Side-chain replacements in a nanobody against cystatin-B

The nanobody covered a surface of cystatin-B, from Polypteridae fish, made up of one side of a helix, neighboring strands and several loops. All structures and changes in binding described here came from computation, not from measurement.

Target sequence: MDEVCGGWTAVKPADDHVKAICNQAQHDVEKQEGKHYQEFLALKYRSQLVNGTNYLIEVQVAHNECLHLKIHQSLPCYGNQTKVTGVQKKKPSDELHVF

Starting nanobody, numbered sequentially and not by an antibody scheme: QVQLQESGGGLVQAGGSLRLSCAASGRTFIPHLFGWFRQAPGKEREFVTAILSDGDTTNYADSVKGRFTISRDNAKNTAYLQMNSLKPEDTAVYYCAGMGLNPDNSNRFYSYWGQGTQVTVSS

A model of the two together, with the target as the first chain:
Amino acid sequence: MDEVCGGWTAVKPADDHVKAICNQAQHDVEKQEGKHYQEFLALKYRSQLVNGTNYLIEVQVAHNECLHLKIHQSLPCYGNQTKVTGVQKKKPSDELHVF
Amino acid sequence: QVQLQESGGGLVQAGGSLRLSCAASGRTFIPHLFGWFRQAPGKEREFVTAILSDGDTTNYADSVKGRFTISRDNAKNTAYLQMNSLKPEDTAVYYCAGMGLNPDNSNRFYSYWGQGTQVTVSS
Repeated sequence: MDEVCGGWTAVKPADDHVKAICNQAQHDVEKQEGKHYQEFLALKYRSQLVNGTNYLIEVQVAHNECLHLKIHQSLPCYGNQTKVTGVQKKKPSDELHVF
Repeated sequence: QVQLQESGGGLVQAGGSLRLSCAASGRTFIPHLFGWFRQAPGKEREFVTAILSDGDTTNYADSVKGRFTISRDNAKNTAYLQMNSLKPEDTAVYYCAGMGLNPDNSNRFYSYWGQGTQVTVSS
């Protein structure tokens, strides 16, 4: 279900690139959610190459608590800037759906 | 330091083909993304196509879909642009860009640009 949709990849384990995206996004996510996270661990992701790259990332924030983040990274000509475009509260059992 | 070098540009008649290459060098830099951009005289630089490190995830500008194909060879750290059915409006300087993590600072994203290669399509 939603494994391949609109040019999205299959789910992959988080790599160094995605971990760096999450590190840069943590402050903005905390501001948006009104919460400080002591744990903020990227687990897995999907990506979509558009004008820039969209990432859907599962981030562990506590035991049995995850966030699903949507983050856009701009193309090189626009400076590779990252922007959080969506946050959903999830459980580890929830599938990483396109949103 | 990381450097990008484009090659394969030149003069070609409309309907013809060219293959551009972009070689990235640097001991630890393998771009997460390779992209091709172009700039015609008097116009802004525009996106042509890009490919992610998996070699399969691509996107194309509408003006080139079906005519251009991007690929990459990660072992050679090189991206390729196969341009078929060329039109005079494809005339431009073609730039390669690579983006990824800085090998000396894994929290920073760096992009590198080539010098450009001229493609001229005559009618």

At the start, the binder's CDR3 loop lay along the target helix from Asp16 to Gln24, CDR2 met the target's Lys12, Leu49 and Val50, and CDR1 reached its His17, Tyr55 and Pro76. Framework aromatics covered the target loop from Leu75 to Cys77. Each candidate was built on the best design so far and compared with it.

The pair L52A+L101Y was predicted to strongly disfavor binding and was dropped. The binder's Leu52 in CDR2 had rested on target Leu49, and its Leu101 in CDR3 on Asp16, His17 and Ala20. No reliable pose emerged, but alanine may have left a gap, or tyrosine crowded the helix.

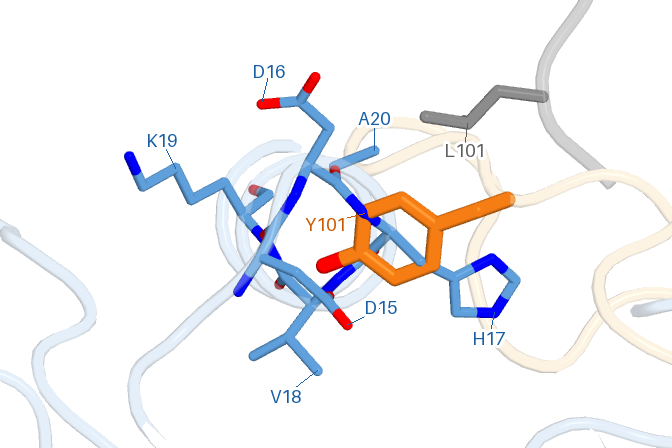
L101Y laid onto the earlier pose near target Asp16, His17 and Ala20, with the old side chain gray, the new one orange and target residues blue. Throughout, dashed lines are the polar contacts of just the one model drawn; some don't hold up in repeat predictions, and the text doesn't count them.

When F109S+S111V was modeled, the complex was destabilized, and the pair was discarded. In CDR3, Phe109 had covered target His17, Ala20, Ile21 and Gln24, while Ser111 had touched Pro76 and hydrogen-bonded to Asn80. The new pose was uncertain, though serine offers little nonpolar surface and valine has no side-chain hydrogen bonds to give.

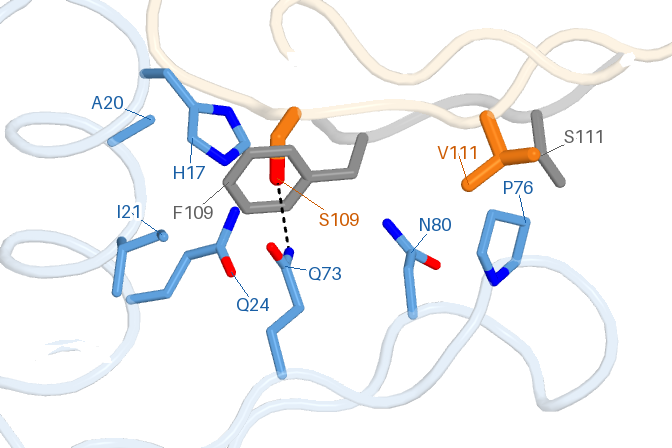
F109S+S111V with target His17, Ala20, Ile21, Gln24, Pro76 and Asn80.

For binding, I51N+S111M was predicted to be harmful and was not kept. Ile51 in CDR2 had only grazed target Leu49, and methionine removed the CDR3 hydroxyl that had bonded to target Asn80. Without a dependable pose, neither replacement could be singled out.

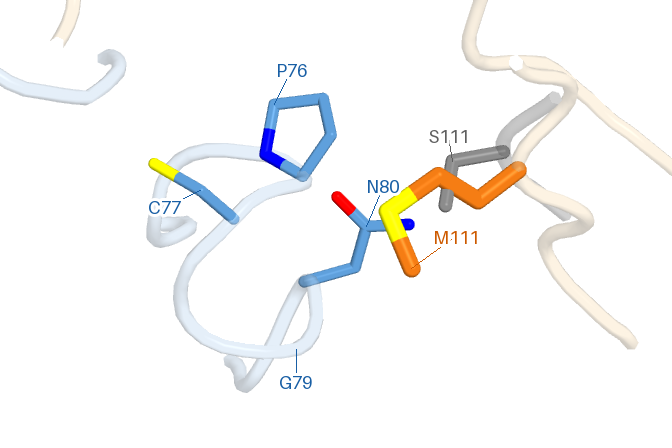
S111M beside target Pro76, Cys77, Gly79 and Asn80.

The D54S+T58V+N107F+Y110R change decreased predicted affinity and was set aside. Thr58 in CDR2 and Tyr110 in CDR3 had been marginal contacts, but binder Asp54 had formed a salt bridge with target Lys12, and binder Asn107 a hydrogen bond with Asn23. Losing these polar partners may have mattered, although the pose was unresolved.

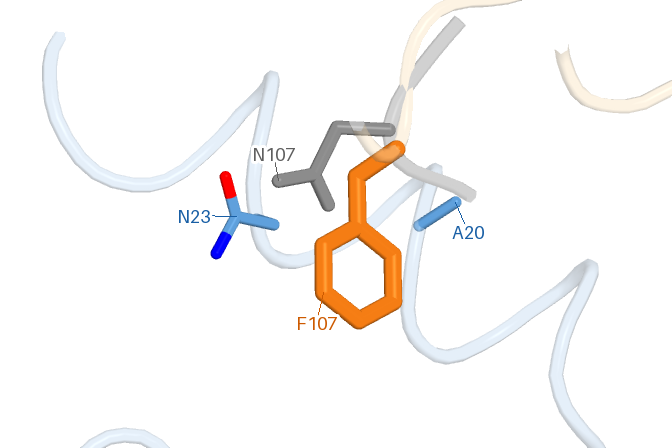
N107F near target Ala20 and Asn23.

With L33Y+N59W+L101M+N107T, the predicted hold was much looser, so the starting design stayed. The binder's Leu33 in CDR1 had sat against target Pro76, and its Asn59 in CDR2 had hydrogen-bonded to the Val50 backbone. Both became bulky aromatics while two CDR3 residues on the helix also changed, and no trustworthy pose remained.

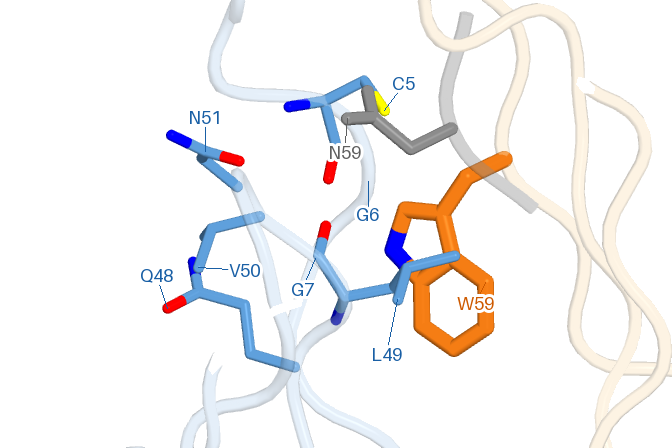
N59W near target Leu49, Val50 and Asn51.

The CDR3 pair S106P+Y110Q was predicted to favor binding and gave the new best design so far. Before and after, binder position 106 only brushed target Ala20, and position 110 only brushed Asn80. These contacts did not explain the gain, though proline restricts the backbone and may have steadied the loop.

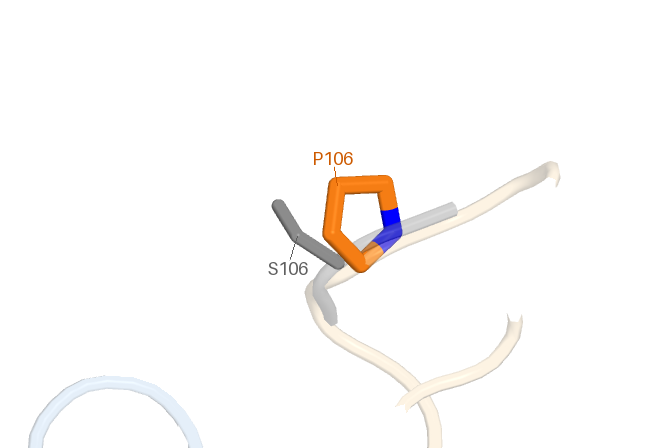
S106P, with no target residue close enough to be drawn.

Modeling N59T+L101S+R108E+F109E greatly destabilized the complex, and the set was rejected. Besides shortening Asn59 in CDR2 and reversing the charge of peripheral Arg108 in CDR3, it made the binder's Leu101 and Phe109 polar. The pose could not be established, but stripping nonpolar cover from the target helix and putting a charge near its Ile21 were plausible costs.

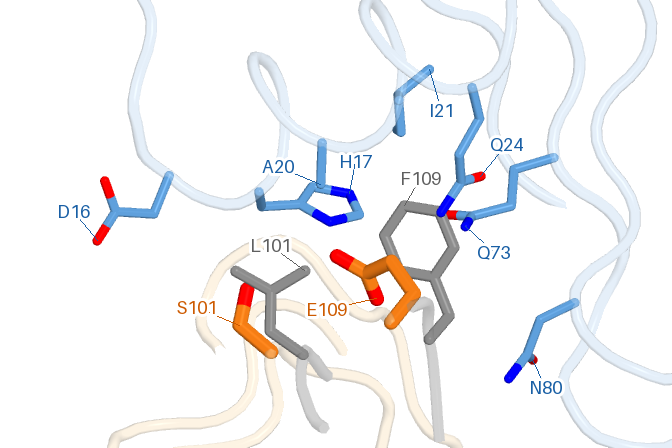
F109E and L101S with target Asp16, His17, Ala20, Ile21 and Gln24.

For predicted binding, T57S+F109I+Q110D+S111N was beneficial, and all four were carried forward. In CDR3, Ile109 still covered target His17, Ala20 and Ile21, gave up packing on Gln24 and gained a backbone hydrogen bond to Asn80. Asn111 lay against target Pro76 in place of serine's bond to Asn80, and the binder's Phe37 and Met99 also reached that proline. Ser57 in CDR2 eased off target Thr9, while binder Asp110 stayed peripheral. CDR3 may have seated better, but no single replacement could be credited.

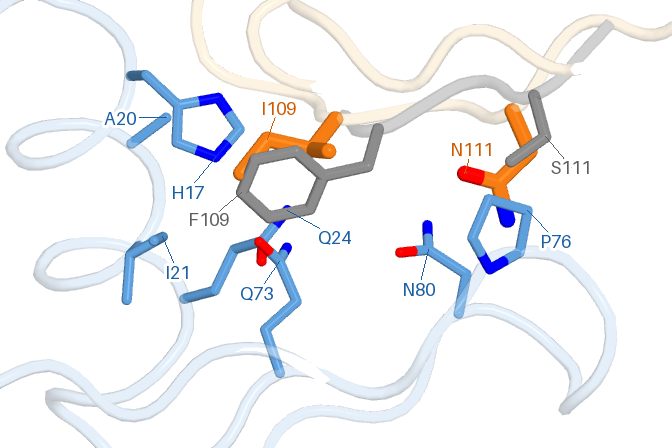
F109I and S111N with target His17, Ala20, Ile21, Pro76 and Asn80.

The L33Y+L101R+I109L+D110N change sharply decreased predicted affinity and was abandoned. It again put tyrosine where the binder's Leu33 met target Pro76, and it altered three CDR3 residues, including placing a long, charged arginine where leucine had lain against target Asp16 and His17. With no credible pose, the cause stayed open.

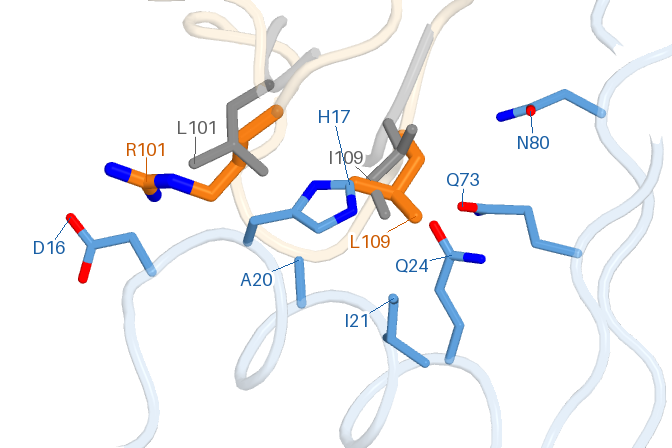
I109L and L101R with target Asp16, His17, Ala20, Ile21 and Gln24.

With P31I+M99Q, the predicted hold was tighter, and this became the best design so far. Position 31 in CDR1 made no lasting target contact either way. In CDR3, Met99 had touched target His17, Gln73 and Pro76; glutamine kept Gln73 and hydrogen-bonded to the Ser74 backbone, which suggested that an amide suited this spot. Binder Ile109 also gained packing and a backbone hydrogen bond with target Gln24, and binder Asn107 settled against Asn23, though binder Asn59 lost its packing on Val50.

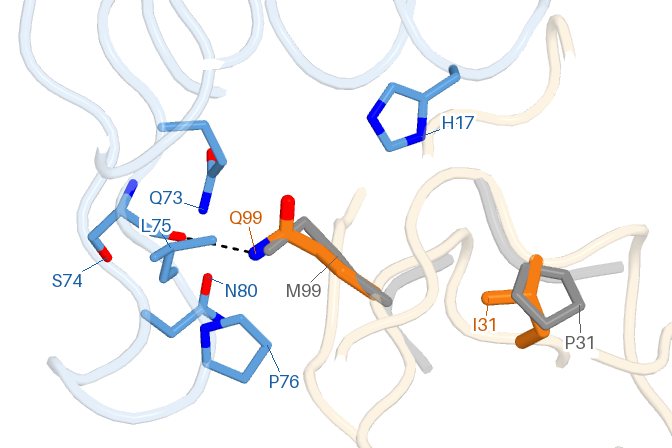
M99Q and P31I with target His17, Gln73, Ser74 and Pro76.

The pair L33V+D54L was predicted to strongly disfavor binding and was dropped. The shorter Val33 in CDR1 no longer reached target Pro76, and neighboring His32 lost its hydrogen bond to target Tyr55. Leu54 in CDR2 touched target Lys12 but could not pair with its charge. The binder's Asp56 took over that salt bridge, apparently without making up the losses.

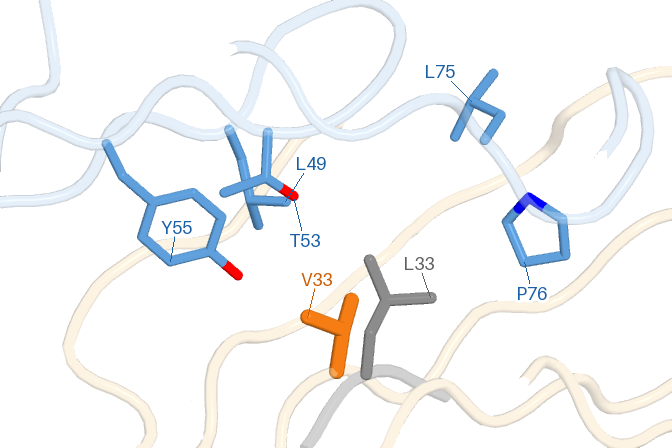
L33V with target Leu49, Thr53, Tyr55 and Pro76.

When L33F+A50T+G98K+I109T was modeled, the complex was greatly destabilized, and the set was discarded. Binder Leu33 and Gly98, both beside target Pro76, grew larger, as did Ala50 near target Leu49, while CDR3's Ile109 became smaller and more polar. Crowding or poorer cover of the helix could have been responsible, but the pose was too uncertain to tell.

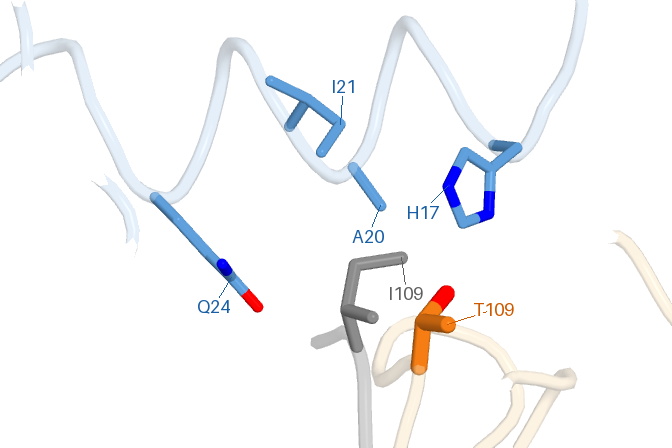
I109T laid onto the earlier pose near target His17, Ala20, Ile21 and Gln24.

For binding, N59W+R108Q was predicted to be very harmful and was not kept. Trp59 in CDR2 spread over target Leu49, Val50 and Asn51 but lost asparagine's hydrogen bond to the Val50 backbone. Position 108 in CDR3 remained marginal, while its neighbors Asn107 and Ile109 lost packing on target Asn23 and Gln24. Broader contact seemed a poor trade for these interactions.

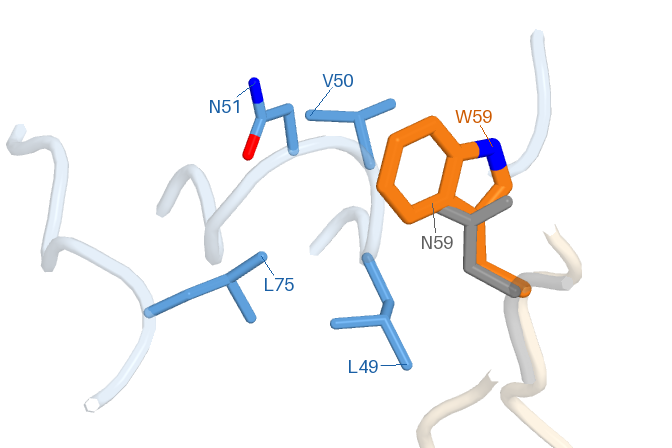
N59W with target Leu49, Val50, Asn51 and Leu75.

The L52N+S57A+N107Y+D110Q change lowered predicted affinity and was set aside. In CDR2, Leu52 had rested on target Leu49 and Thr53, whereas polar asparagine only skimmed the surface. In CDR3, Tyr107 touched target Asn23 without the former hydrogen bond. Binder positions 57 and 110 stayed peripheral, but His32 lost its bond to target Tyr55 and Ile109 drew away from Ala20 and Gln24, losses that new contacts elsewhere apparently did not offset.

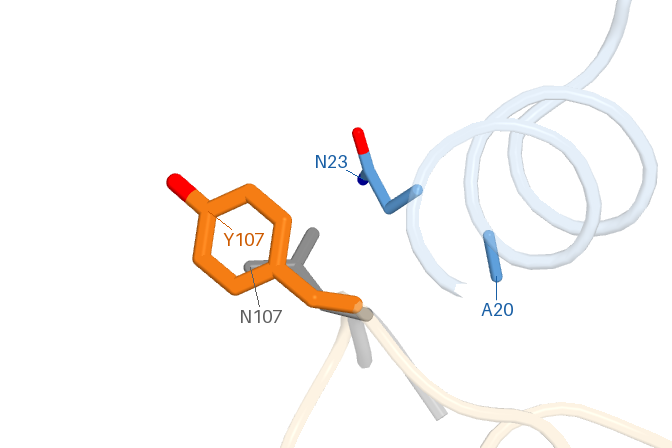
N107Y beside target Ala20 and Asn23.

With S57Y+T58Y in CDR2, the predicted hold was much looser, and the pair was rejected. Both positions had been at the fringe, and Tyr57 stayed there. Tyr58 reached target Leu49, Val50, Gly52 and Leu75 and hydrogen-bonded to Thr53 and the Gly52 backbone. However, binder Asn59 lost its contacts with Leu49 and Val50, and binder His32 its bond to Tyr55, so the new ring probably displaced more useful interactions.

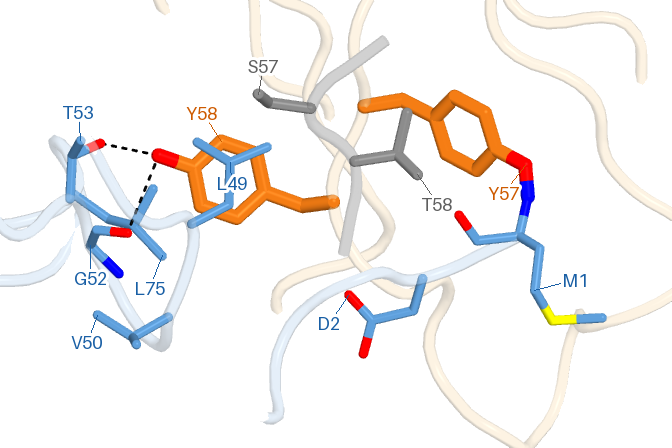
T58Y and S57Y with target Leu49, Val50, Gly52, Thr53 and Leu75.

The pair T58W+I109L was predicted to strongly disfavor binding and was dropped. Trp58 in CDR2 reached target Cys5, where threonine had only brushed Leu49. Leu109 in CDR3 kept the backbone hydrogen bonds and most of the helix contacts, exchanging packing on target Gln24 for Gln73. These modest shifts did not account for so large a loss.

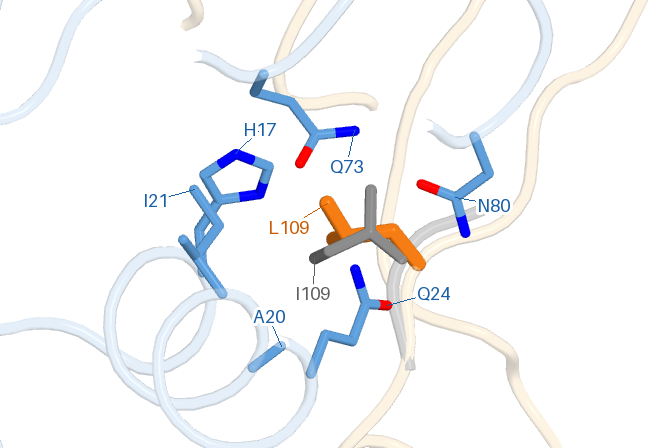
I109L with target His17, Ala20, Ile21, Gln24, Gln73 and Asn80.

The best design overall was the one completed by P31I+M99Q. It differed from the start by P31I+T57S+M99Q+S106P+F109I+Y110D+S111N, had a confidently modeled interface and was predicted to bind far better.

Final sequence: QVQLQESGGGLVQAGGSLRLSCAASGRTFIIHLFGWFRQAPGKEREFVTAILSDGDSTNYADSVKGRFTISRDNAKNTAYLQMNSLKPEDTAVYYCAGQGLNPDNPNRIDNYWGQGTQVTVSS

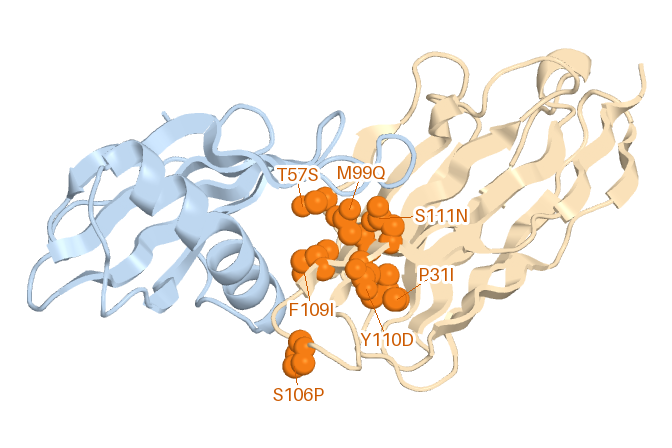
The whole final complex, with the target pale blue, the binder pale orange and side chains that differ from the start as orange spheres.

The predictions favored nonpolar binder side chains of moderate size: Ile109 over the target helix at His17, Ala20, Ile21 and Gln24, Leu101 by Asp16, Leu52 on Leu49 and Thr53, and Leu33 on Pro76. The binder's Ala97 and framework Phe37, Phe47 and Trp113 completed the cover of the target loop from Leu75 to Cys77. Around these, the favored design paired polar groups: binder Asp54 with target Lys12, His32 with Tyr55, Asn107 with Asn23, and the amides of Asn59, Gln99 and Asn111 with the backbones of Val50, Ser74 and Gly79, respectively.

Because replacements always came in groups, these preferences remained inferences. The predictions argued against exchanging the binder's leucines at 33, 52 and 101, putting polar residues or even leucine at 109, and placing large aromatics at 57 to 59 or 107. Above all, they favored preserving the existing hydrogen bonds and packing over adding contact with bulkier side chains.